Client: How does a small helical binder hold a surface where greasy side chains lie among charged groups and exposed backbone? My target is a response regulator from a Planctomycetales bacterium.

Target sequence: MANSKRILLVEDDHDVAQGTSMRLRRAGYHVIHAADGEQGVSEALKHGPDAILLDVRMPRMNGLDVLEELRKSHETMKIPVVMLSASLLDQQAALEAGARYFLKKPYDRDTLLAAVECATKNPNLHLNRGCHEKHLNR

Starting minibinder sequence: SEEELRKEIRAFVIKGQRLAYGIQDRLGVDKDSELGKKISKFLVLITKARQDPNARKEAKALYEELKKQ

The two are predicted to dock like this:
């Protein structure tokens, strides 16, 4: 409770949102739930969460529209976003739009928690300059 | 540069996820099988690739193993 990070979950399916919230709360996170994209943008501005879990496929304002809107305001533009989708077809668009991570549904608990932990512990994702490598296979 | 490294890591994350999810979809991998456990481990490591150079190196090694599937 005292060290919990705040996660905004933007998910229109109530049962999915309750399940995901339970997993996150058991891991020690404070969870704010938004049931649609407009509420997601509003809650992000209001609460300044440490990370956002954002479903891509939602009615009217899909998750890519939400991500674009979040990038317009200095209060929300740096909040790390983990995009969630049942379709791998959304991966490229999500990551090119600036999502920190992409998770294909259904995702297991460990992958979900790893993505959230990485997002909340290093919100600005700074590479160590003294250990900087251009080639990832060293 | 930092920008070049970020782009390289993003490119690796994209193709790594496509490989892993593609194997799961193509072969119907049981999550409790040895291959399923390897894929799950890989997916966890790749989420850490941006901030953990050791996780990134390990993910690259697993990527090469998974390509053989």
């Amino acid at each position: 409770m005292a060290n919990s990070k705040r996660i905004l979950l933007v998910e229109d399916d109530h049962d999915v949102a309750q399940g995901t919230s339970m997993r996150l709360r058991r891991a020690g996170y404070h969870v704010i739930h938004a049931a649609d994209g407009e509420q997601g943008v509003s809650e992000a501005l209001k609460h300044g969460p440490d990370a956002i879990l954002l479903d891509v496929r939602m009615p009217r304002m899909n998750g890519l529209d939400v991500l674009e809107e979040l990038r317009k305001s200095h209060e929300t533009m740096k909040i790390p976003v983990v995009m969630l989708s049942a379709s791998l077809l959304d991966q490229q668009a999500a990551l090119e739009a600036g999502a920190r991570y992409f998770l294909k549904k259904p995702y297991d608990r460990d992958t979900l928690l790893a993505a959230v932990e990485c997002a909340t512990k290093n919100p600005n994702l700074h590479l160590n300059r003294g250990c900087h490598e251009k080639h990832l296979n060293r | 540069s930092e920008e070049e490294l970020r782009k390289e890591i993003r490119a690796f994350v994209i193709k790594g996820q496509r490989l892993a999810y593609g194997i799961q979809d193509r072969l119907g991998v049981d999550k409790d099988s040895e291959l399923g456990k390897k894929i799950s481990k890989f997916l966890v490591l790749i989420t850490k690739a941006r901030q953990d150079p050791n996780a990134r190196k390990e993910a690259k090694a697993l990527y090469e193993e998974l390509k053989k599937q």

Consultant: It has to cover the nonpolar patches while giving polar groups partners to replace the water they lose. The structures and binding effects here are all computed, and none is measured. Counting along each chain, residues numbered 88 and above are the target's, and those up to 69 are the binder's.

Initially, the binder's first helix sets I14, Q17 and R18 around target Q91, with Y21 and D25 at K104. Its second helix lays V44 on D110 and T47 against Y101 and A115.

Client: What does the mutant L43T/V44I/K60R do?

Consultant: It comes out behind the starting design in the prediction. On the second helix, L43 grazes target T111 and V44 rests on D110, while K60 on the third has no lasting contact. The mutant cannot be placed reliably, so its contacts offer no explanation.

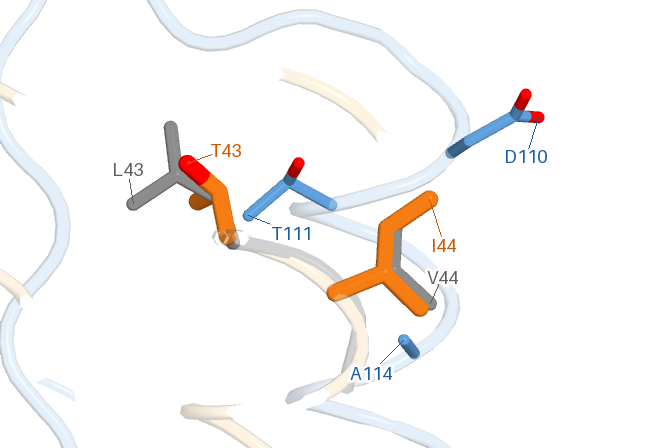
V44I and L43T, overlaid on the earlier pose near target D110, T111 and A114, with old side chains gray, new ones orange and target residues blue. Each close-up shows one of several predicted models, with close polar atoms joined by dashes; the discussion ignores those that don't recur across predictions.

Client: And E8R/K57L?

Consultant: This pair is predicted to be harmless, with no real gain either. Neither position, on the first and third helices respectively, holds the target before or after, which may be why the charge changes matter little. The starting design remains the running best.

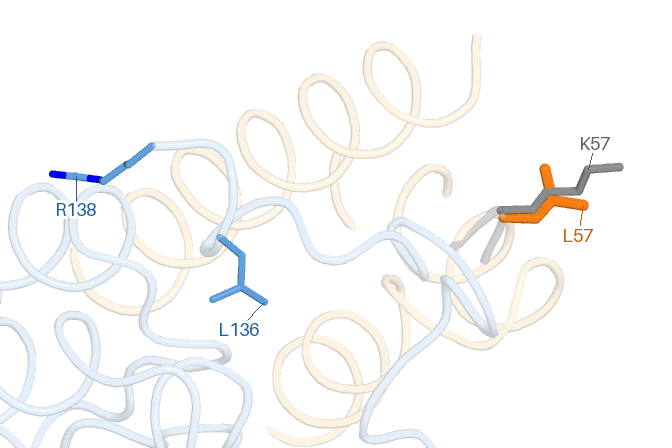
K57L with target L136 and R138.

Client: How about I14N/R18Q/D25W, all on the first helix?

Consultant: The calculation disfavors it, and no dependable pose emerges. Originally I14 lies against target Q91 and L95, R18 hydrogen-bonds to Q91 and Q92, and D25 forms a salt bridge with K104. Giving up a nonpolar side chain and two charges could undermine that whole face, though their shares cannot be separated.

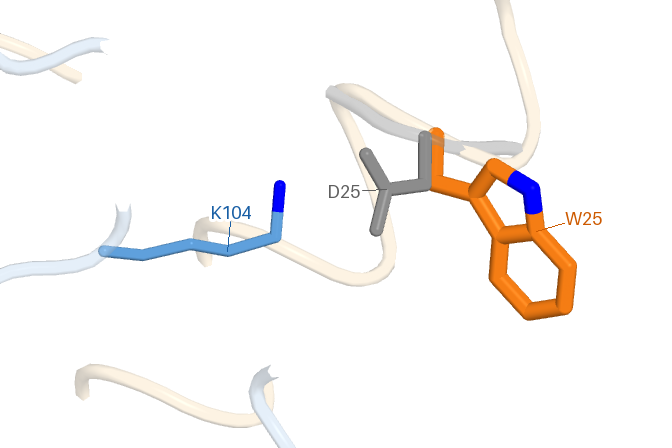
D25W, overlaid on the earlier pose beside target K104.

Client: What happens with E4Y/T47M/K60I?

Consultant: It comes out far ahead in the prediction and becomes the running best. T47 reaches only target Y101 and A115. With the pose shifted, M47 adds L103, T111 and A114, plus a backbone hydrogen bond to Y101. A longer, nonpolar side chain plausibly fills this hydrophobic patch better. Y4 and I60 make no lasting contact, but neither can be ruled out as a contributor.

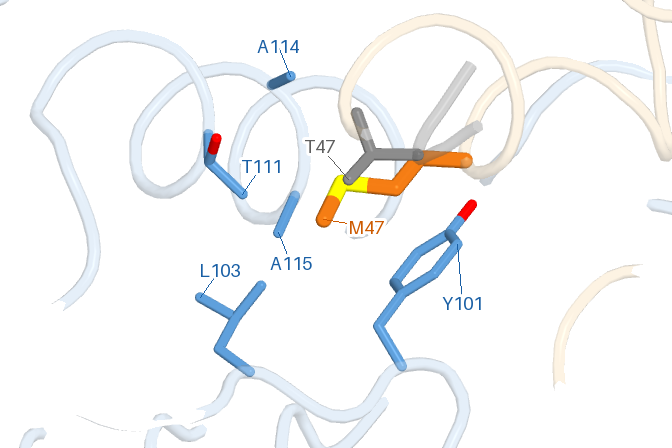
T47M among target Y101, L103, T111, A114 and A115.

Client: Where does R6T/Q17S/V44N land?

Consultant: Far behind the running best, by the calculation. Q17 hydrogen-bonds to target Q91 and the backbone of F102, a span serine is probably too short to bridge. The binder docks differently, with S17 bonding to T111 instead. Polar N44 loses valine's packing on D110 and A114, while position 6 stays out of contact.

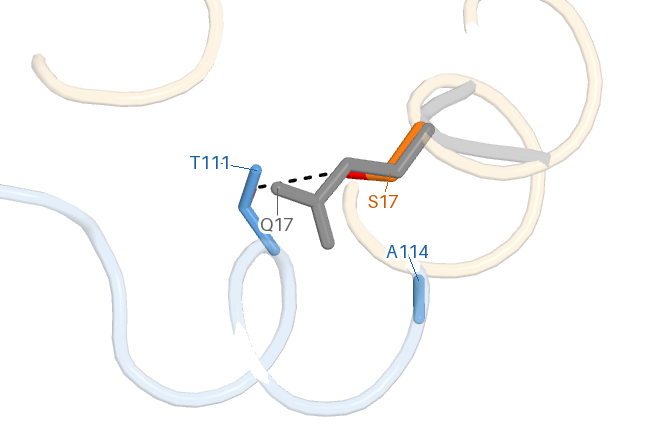
Q17S near target T111 and A114, with the old binder overlaid on the new pose.

Client: What about I14V/Q17E?

Consultant: That is expected to hurt badly. The smaller V14 only brushes target Q91 and L95. E17 keeps a bond to Q91 but loses the F102 backbone, perhaps because a carboxylate cannot donate a hydrogen bond as glutamine's amide can. The pose shifts, and binder R18 also loses its bonds to Q91 and Q92.

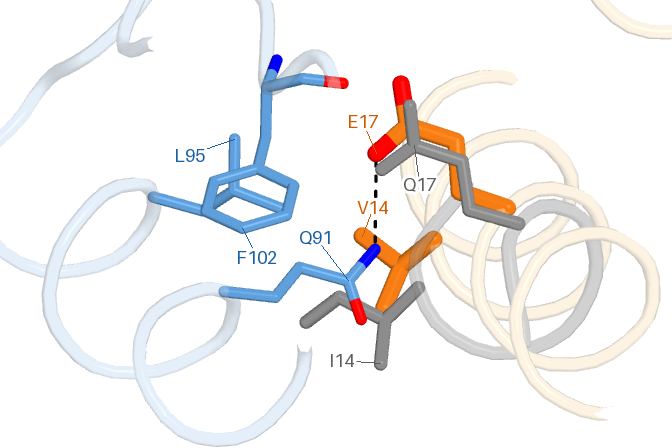
I14V and Q17E with target Q91, L95 and F102.

Client: And Y4E/V44I?

Consultant: It is computed to be favorable and takes over as the running best. Position 4 returns to glutamate, still without contact. I44 retains target D110 and A114 and adds T111, so its extra carbon may improve the fit. As the pose shifts, binder E2 and L5 meet the target loop at L127, and L5 also reaches R129. V44I appears in an earlier disfavored mutant too, a reminder that a group's outcome need not apply to each member.

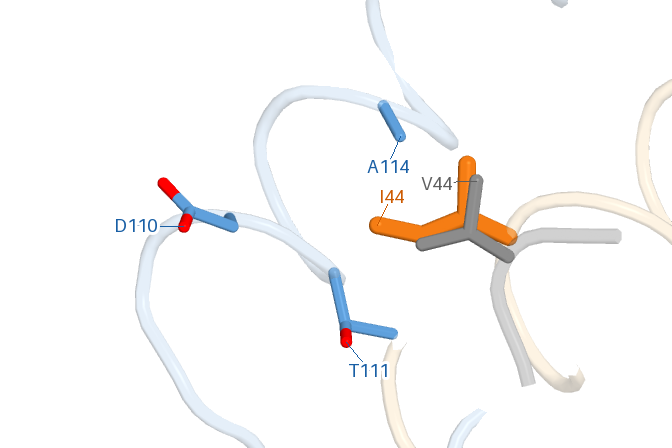
V44I against target D110, T111 and A114.

Client: How does E2K/Y21F/K31L fare?

Consultant: The calculation strongly disfavors it. F21 still covers target L88 and K104 but, lacking the hydroxyl, drops the bond to the K104 backbone. K2 leaves L127, and binder L5 and R6 lose that residue too as the pose moves. L31, in a binder loop, only skims P106 through D108, much as lysine skims D108. Losses at both ends of the first helix may add up.

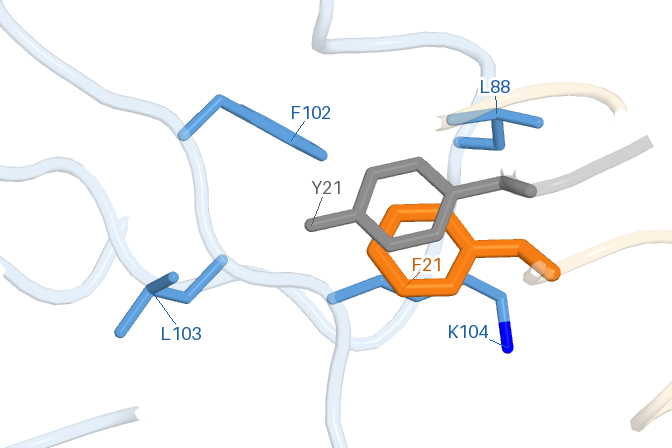
Y21F with target L88, F102, L103 and K104.

Client: What comes of E8R/M47W/I60W?

Consultant: It is predicted to be very harmful, and its placement is uncertain. In the running best, E8 now has a backbone hydrogen bond with target N137, I60 sits on H135 and L136, and M47 fills the patch beside Y101. Tryptophan may be too bulky at either packed position, and the earlier tolerance of E8R need not hold once position 8 meets the target.

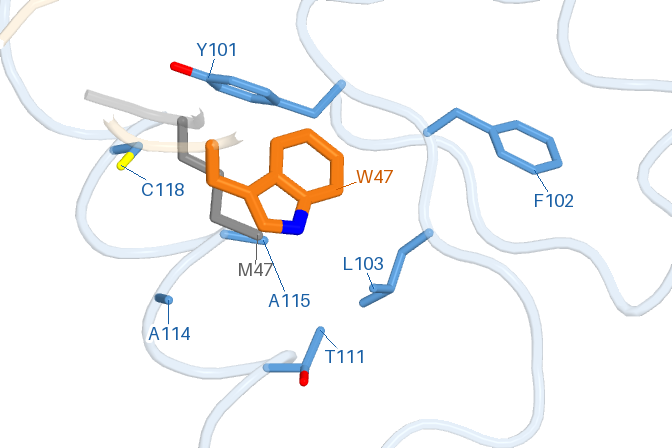
M47W amid target Y101, L103, T111, A114, A115 and C118.

Client: Suppose the substitutions are E8D/I14R/K48E?

Consultant: They are computed to be highly unfavorable, with no trustworthy pose. R14 puts a charge where isoleucine covers target L95, which is likely costly. D8 shortens the residue beside N137, and E48 reverses the charge of a side chain resting on C118. Any of these could contribute.

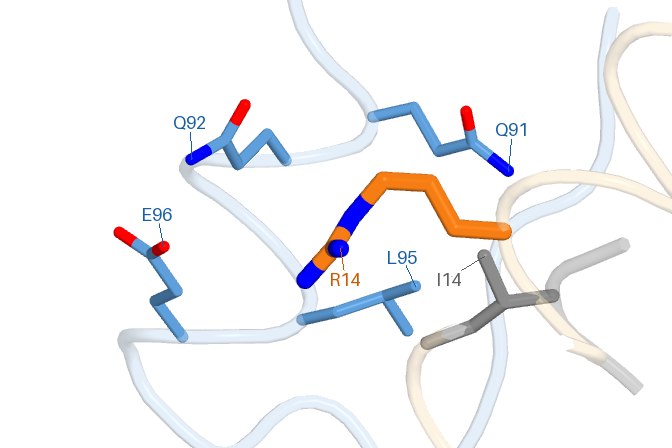
I14R beside target Q91, Q92, L95 and E96.

Client: What about R10M/M47I/N54D?

Consultant: The calculation favors this mutant, making it the running best. On the first helix, R10 hardly reaches target L95, whereas M10 settles on L95 and E96, plausibly a better match for the leucine. Branched I47 keeps Y101, A114 and A115, trades T111 for C118, and lacks the backbone bond to Y101. Position 54 stays clear of the target. Binder E8 also gains a salt bridge with R129 and a hydrogen bond to H135, so the benefit may be spread out.

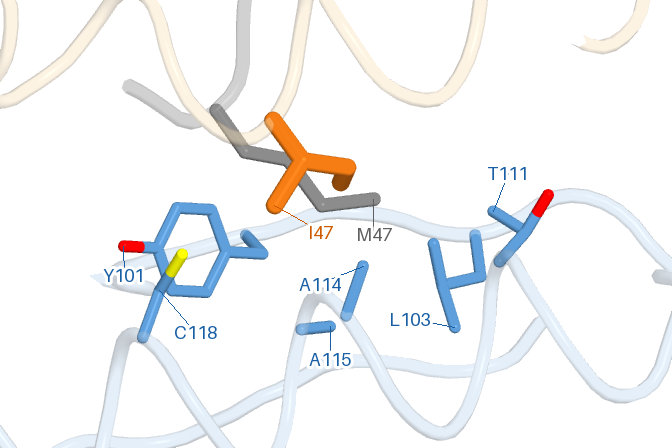
M47I among target Y101, L103, T111, A114, A115 and C118.

Client: And E8V/F12R/V13A on the first helix?

Consultant: It falls far behind in the prediction. Valine cannot supply E8's salt bridge to target R129 or its hydrogen bond to H135, and V8 loses contact altogether. F12 and V13 touch only lightly, and their replacements touch less. The pose shifts, taking binder E2 and L5 off L127 and bringing binder R50 near the similarly charged R100. Losing the glutamate is a likely cause, though it is not isolated.

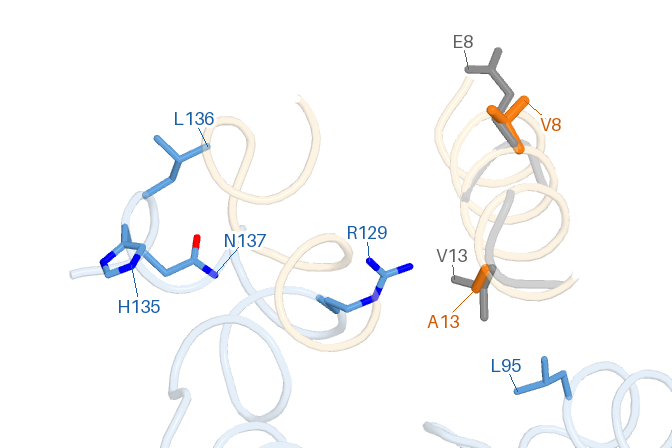
E8V and V13A with target L95, R129, H135, L136 and N137.

Client: How does A11I/I60W compare?

Consultant: It is expected to hurt considerably. Position 11 just grazes target N137 either way. W60 adds H135 to isoleucine's contact with L136, yet the E8 salt bridge disappears, along with L5's packing on N128 and R129. The added bulk may displace the target loop at a cost exceeding the new contact's worth.

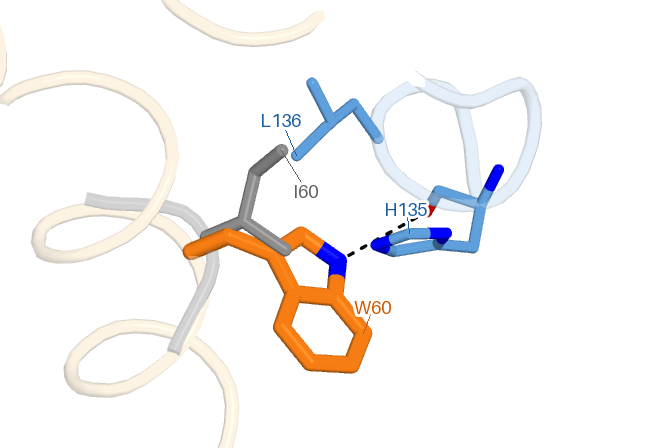
I60W against target H135 and L136.

Client: What does M10N/F12Y/P53V do?

Consultant: It is computed to be unfavorable. The shorter, polar N10 keeps target L95 but loses E96. On the third helix, P53 lies on R129 and G130, while valine retains only G130. Y12 remains peripheral, and binder E8 lets go of H135 and L136. Several small losses may be accumulating.

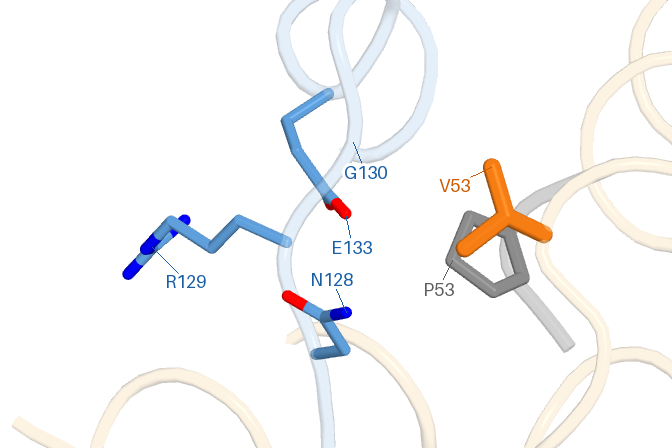
P53V near target N128, R129, G130 and E133.

Client: And R50P/R56Y?

Consultant: The pair is predicted to be harmful. R50, on the second helix, bonds to the target's R100 backbone and leans on Y101. Proline does neither and may distort the helix. R56, on the third, pairs with E133, bonds to the N128 backbone and packs against L136, whereas uncharged Y56 finds no steady partner. The pose shifts, and E8's salt bridge goes too.

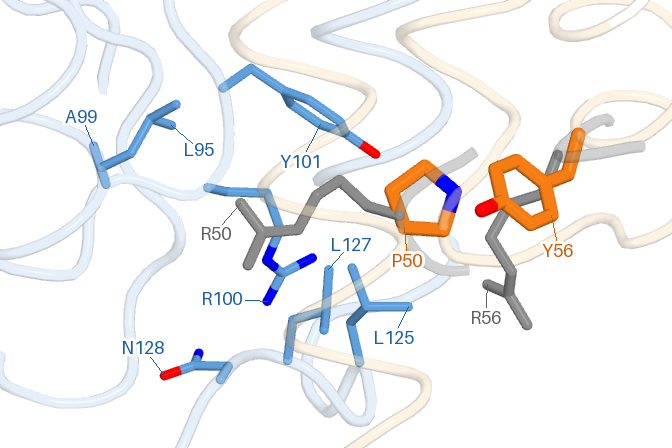
R50P and R56Y with target R100, Y101, L125, L127 and N128.

Client: What if R56Y comes as E2V/R6Q/R56Y?

Consultant: This also comes out behind in the prediction. V2 and Q6 both stay on target L127, although E2's bond to its backbone is gone. Y56 again loses the arginine's contacts, and E8 parts from R129 and H135. The recurrence suggests that R56 helps hold this loop, without proving it.

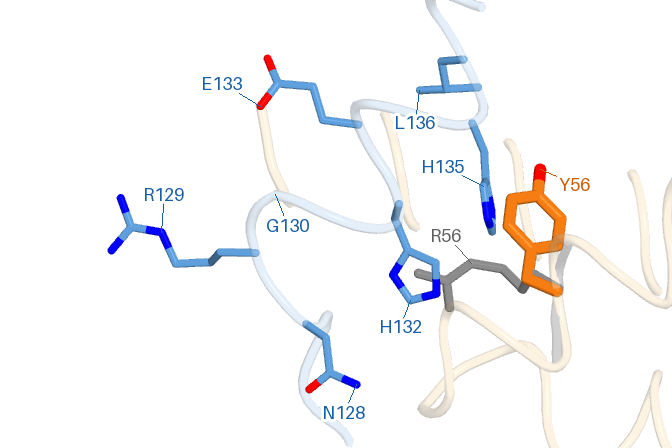
R56Y near target N128, R129, E133, H135 and L136.

Client: How about E2Q/I14L?

Consultant: It is strongly disfavored by the calculation. L14 touches the same target residues as isoleucine, Q91, Q92 and L95, so those contacts do not explain the drop. Q2 loses both the packing and the backbone bond at L127, and E8 again releases R129 and H135. Even conservative substitutions may unsettle that loop network.

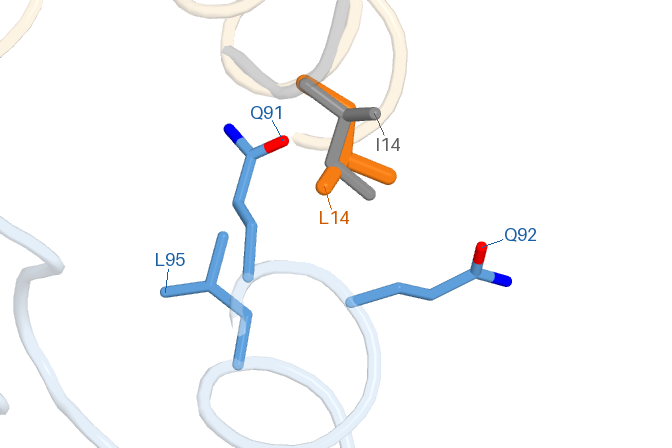
I14L against target Q91, Q92 and L95.

Client: Which design is best overall?

Consultant: The one reached with R10M/M47I/N54D, which carries R10M/V44I/T47I/N54D/K60I relative to the start. It comes out far ahead of the start in the prediction, with a confidently modelled interface.

Final sequence: SEEELRKEIMAFVIKGQRLAYGIQDRLGVDKDSELGKKISKFLILIIKARQDPDARKEAIALYEELKKQ

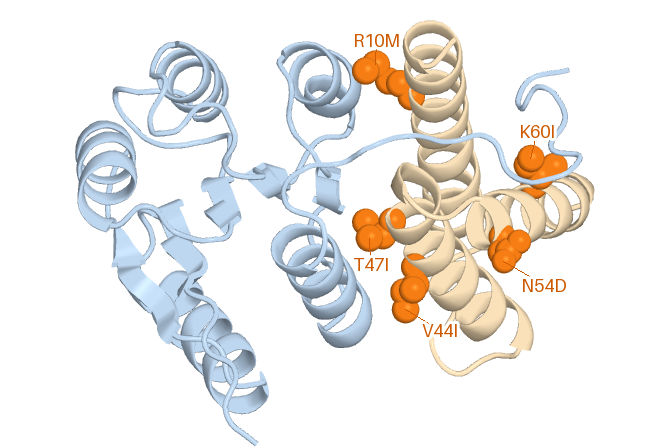
The whole final complex, with the target pale blue, the binder pale orange and side chains that differ from the start as orange spheres.

Client: So what does this target want from a binder?

Consultant: The predictions favor medium-sized nonpolar side chains on two patches. Binder I47 covers target Y101, A114, A115 and C118, with I44 alongside on D110 and T111, while M10 and I14 cover L95.

Around these, they favor polar groups with the right reach: glutamine at 17 for Q91 and the F102 backbone, and arginine at 18 for Q91 and at 50 for the R100 backbone. Tyrosine at 21 covers L88 and K104. Along the target loop from L127 to N137, they favor E2 at the L127 backbone, E8 opposite R129 and R56 opposite E133, with L5, P53 and I60 supplying packing.

They disfavor mutants with tryptophan at 47 or 60, polar residues at 14 or 44, a replaced Q17, or the loop's charged partners removed. Since substitutions come in groups, each of these single-position preferences remains an inference.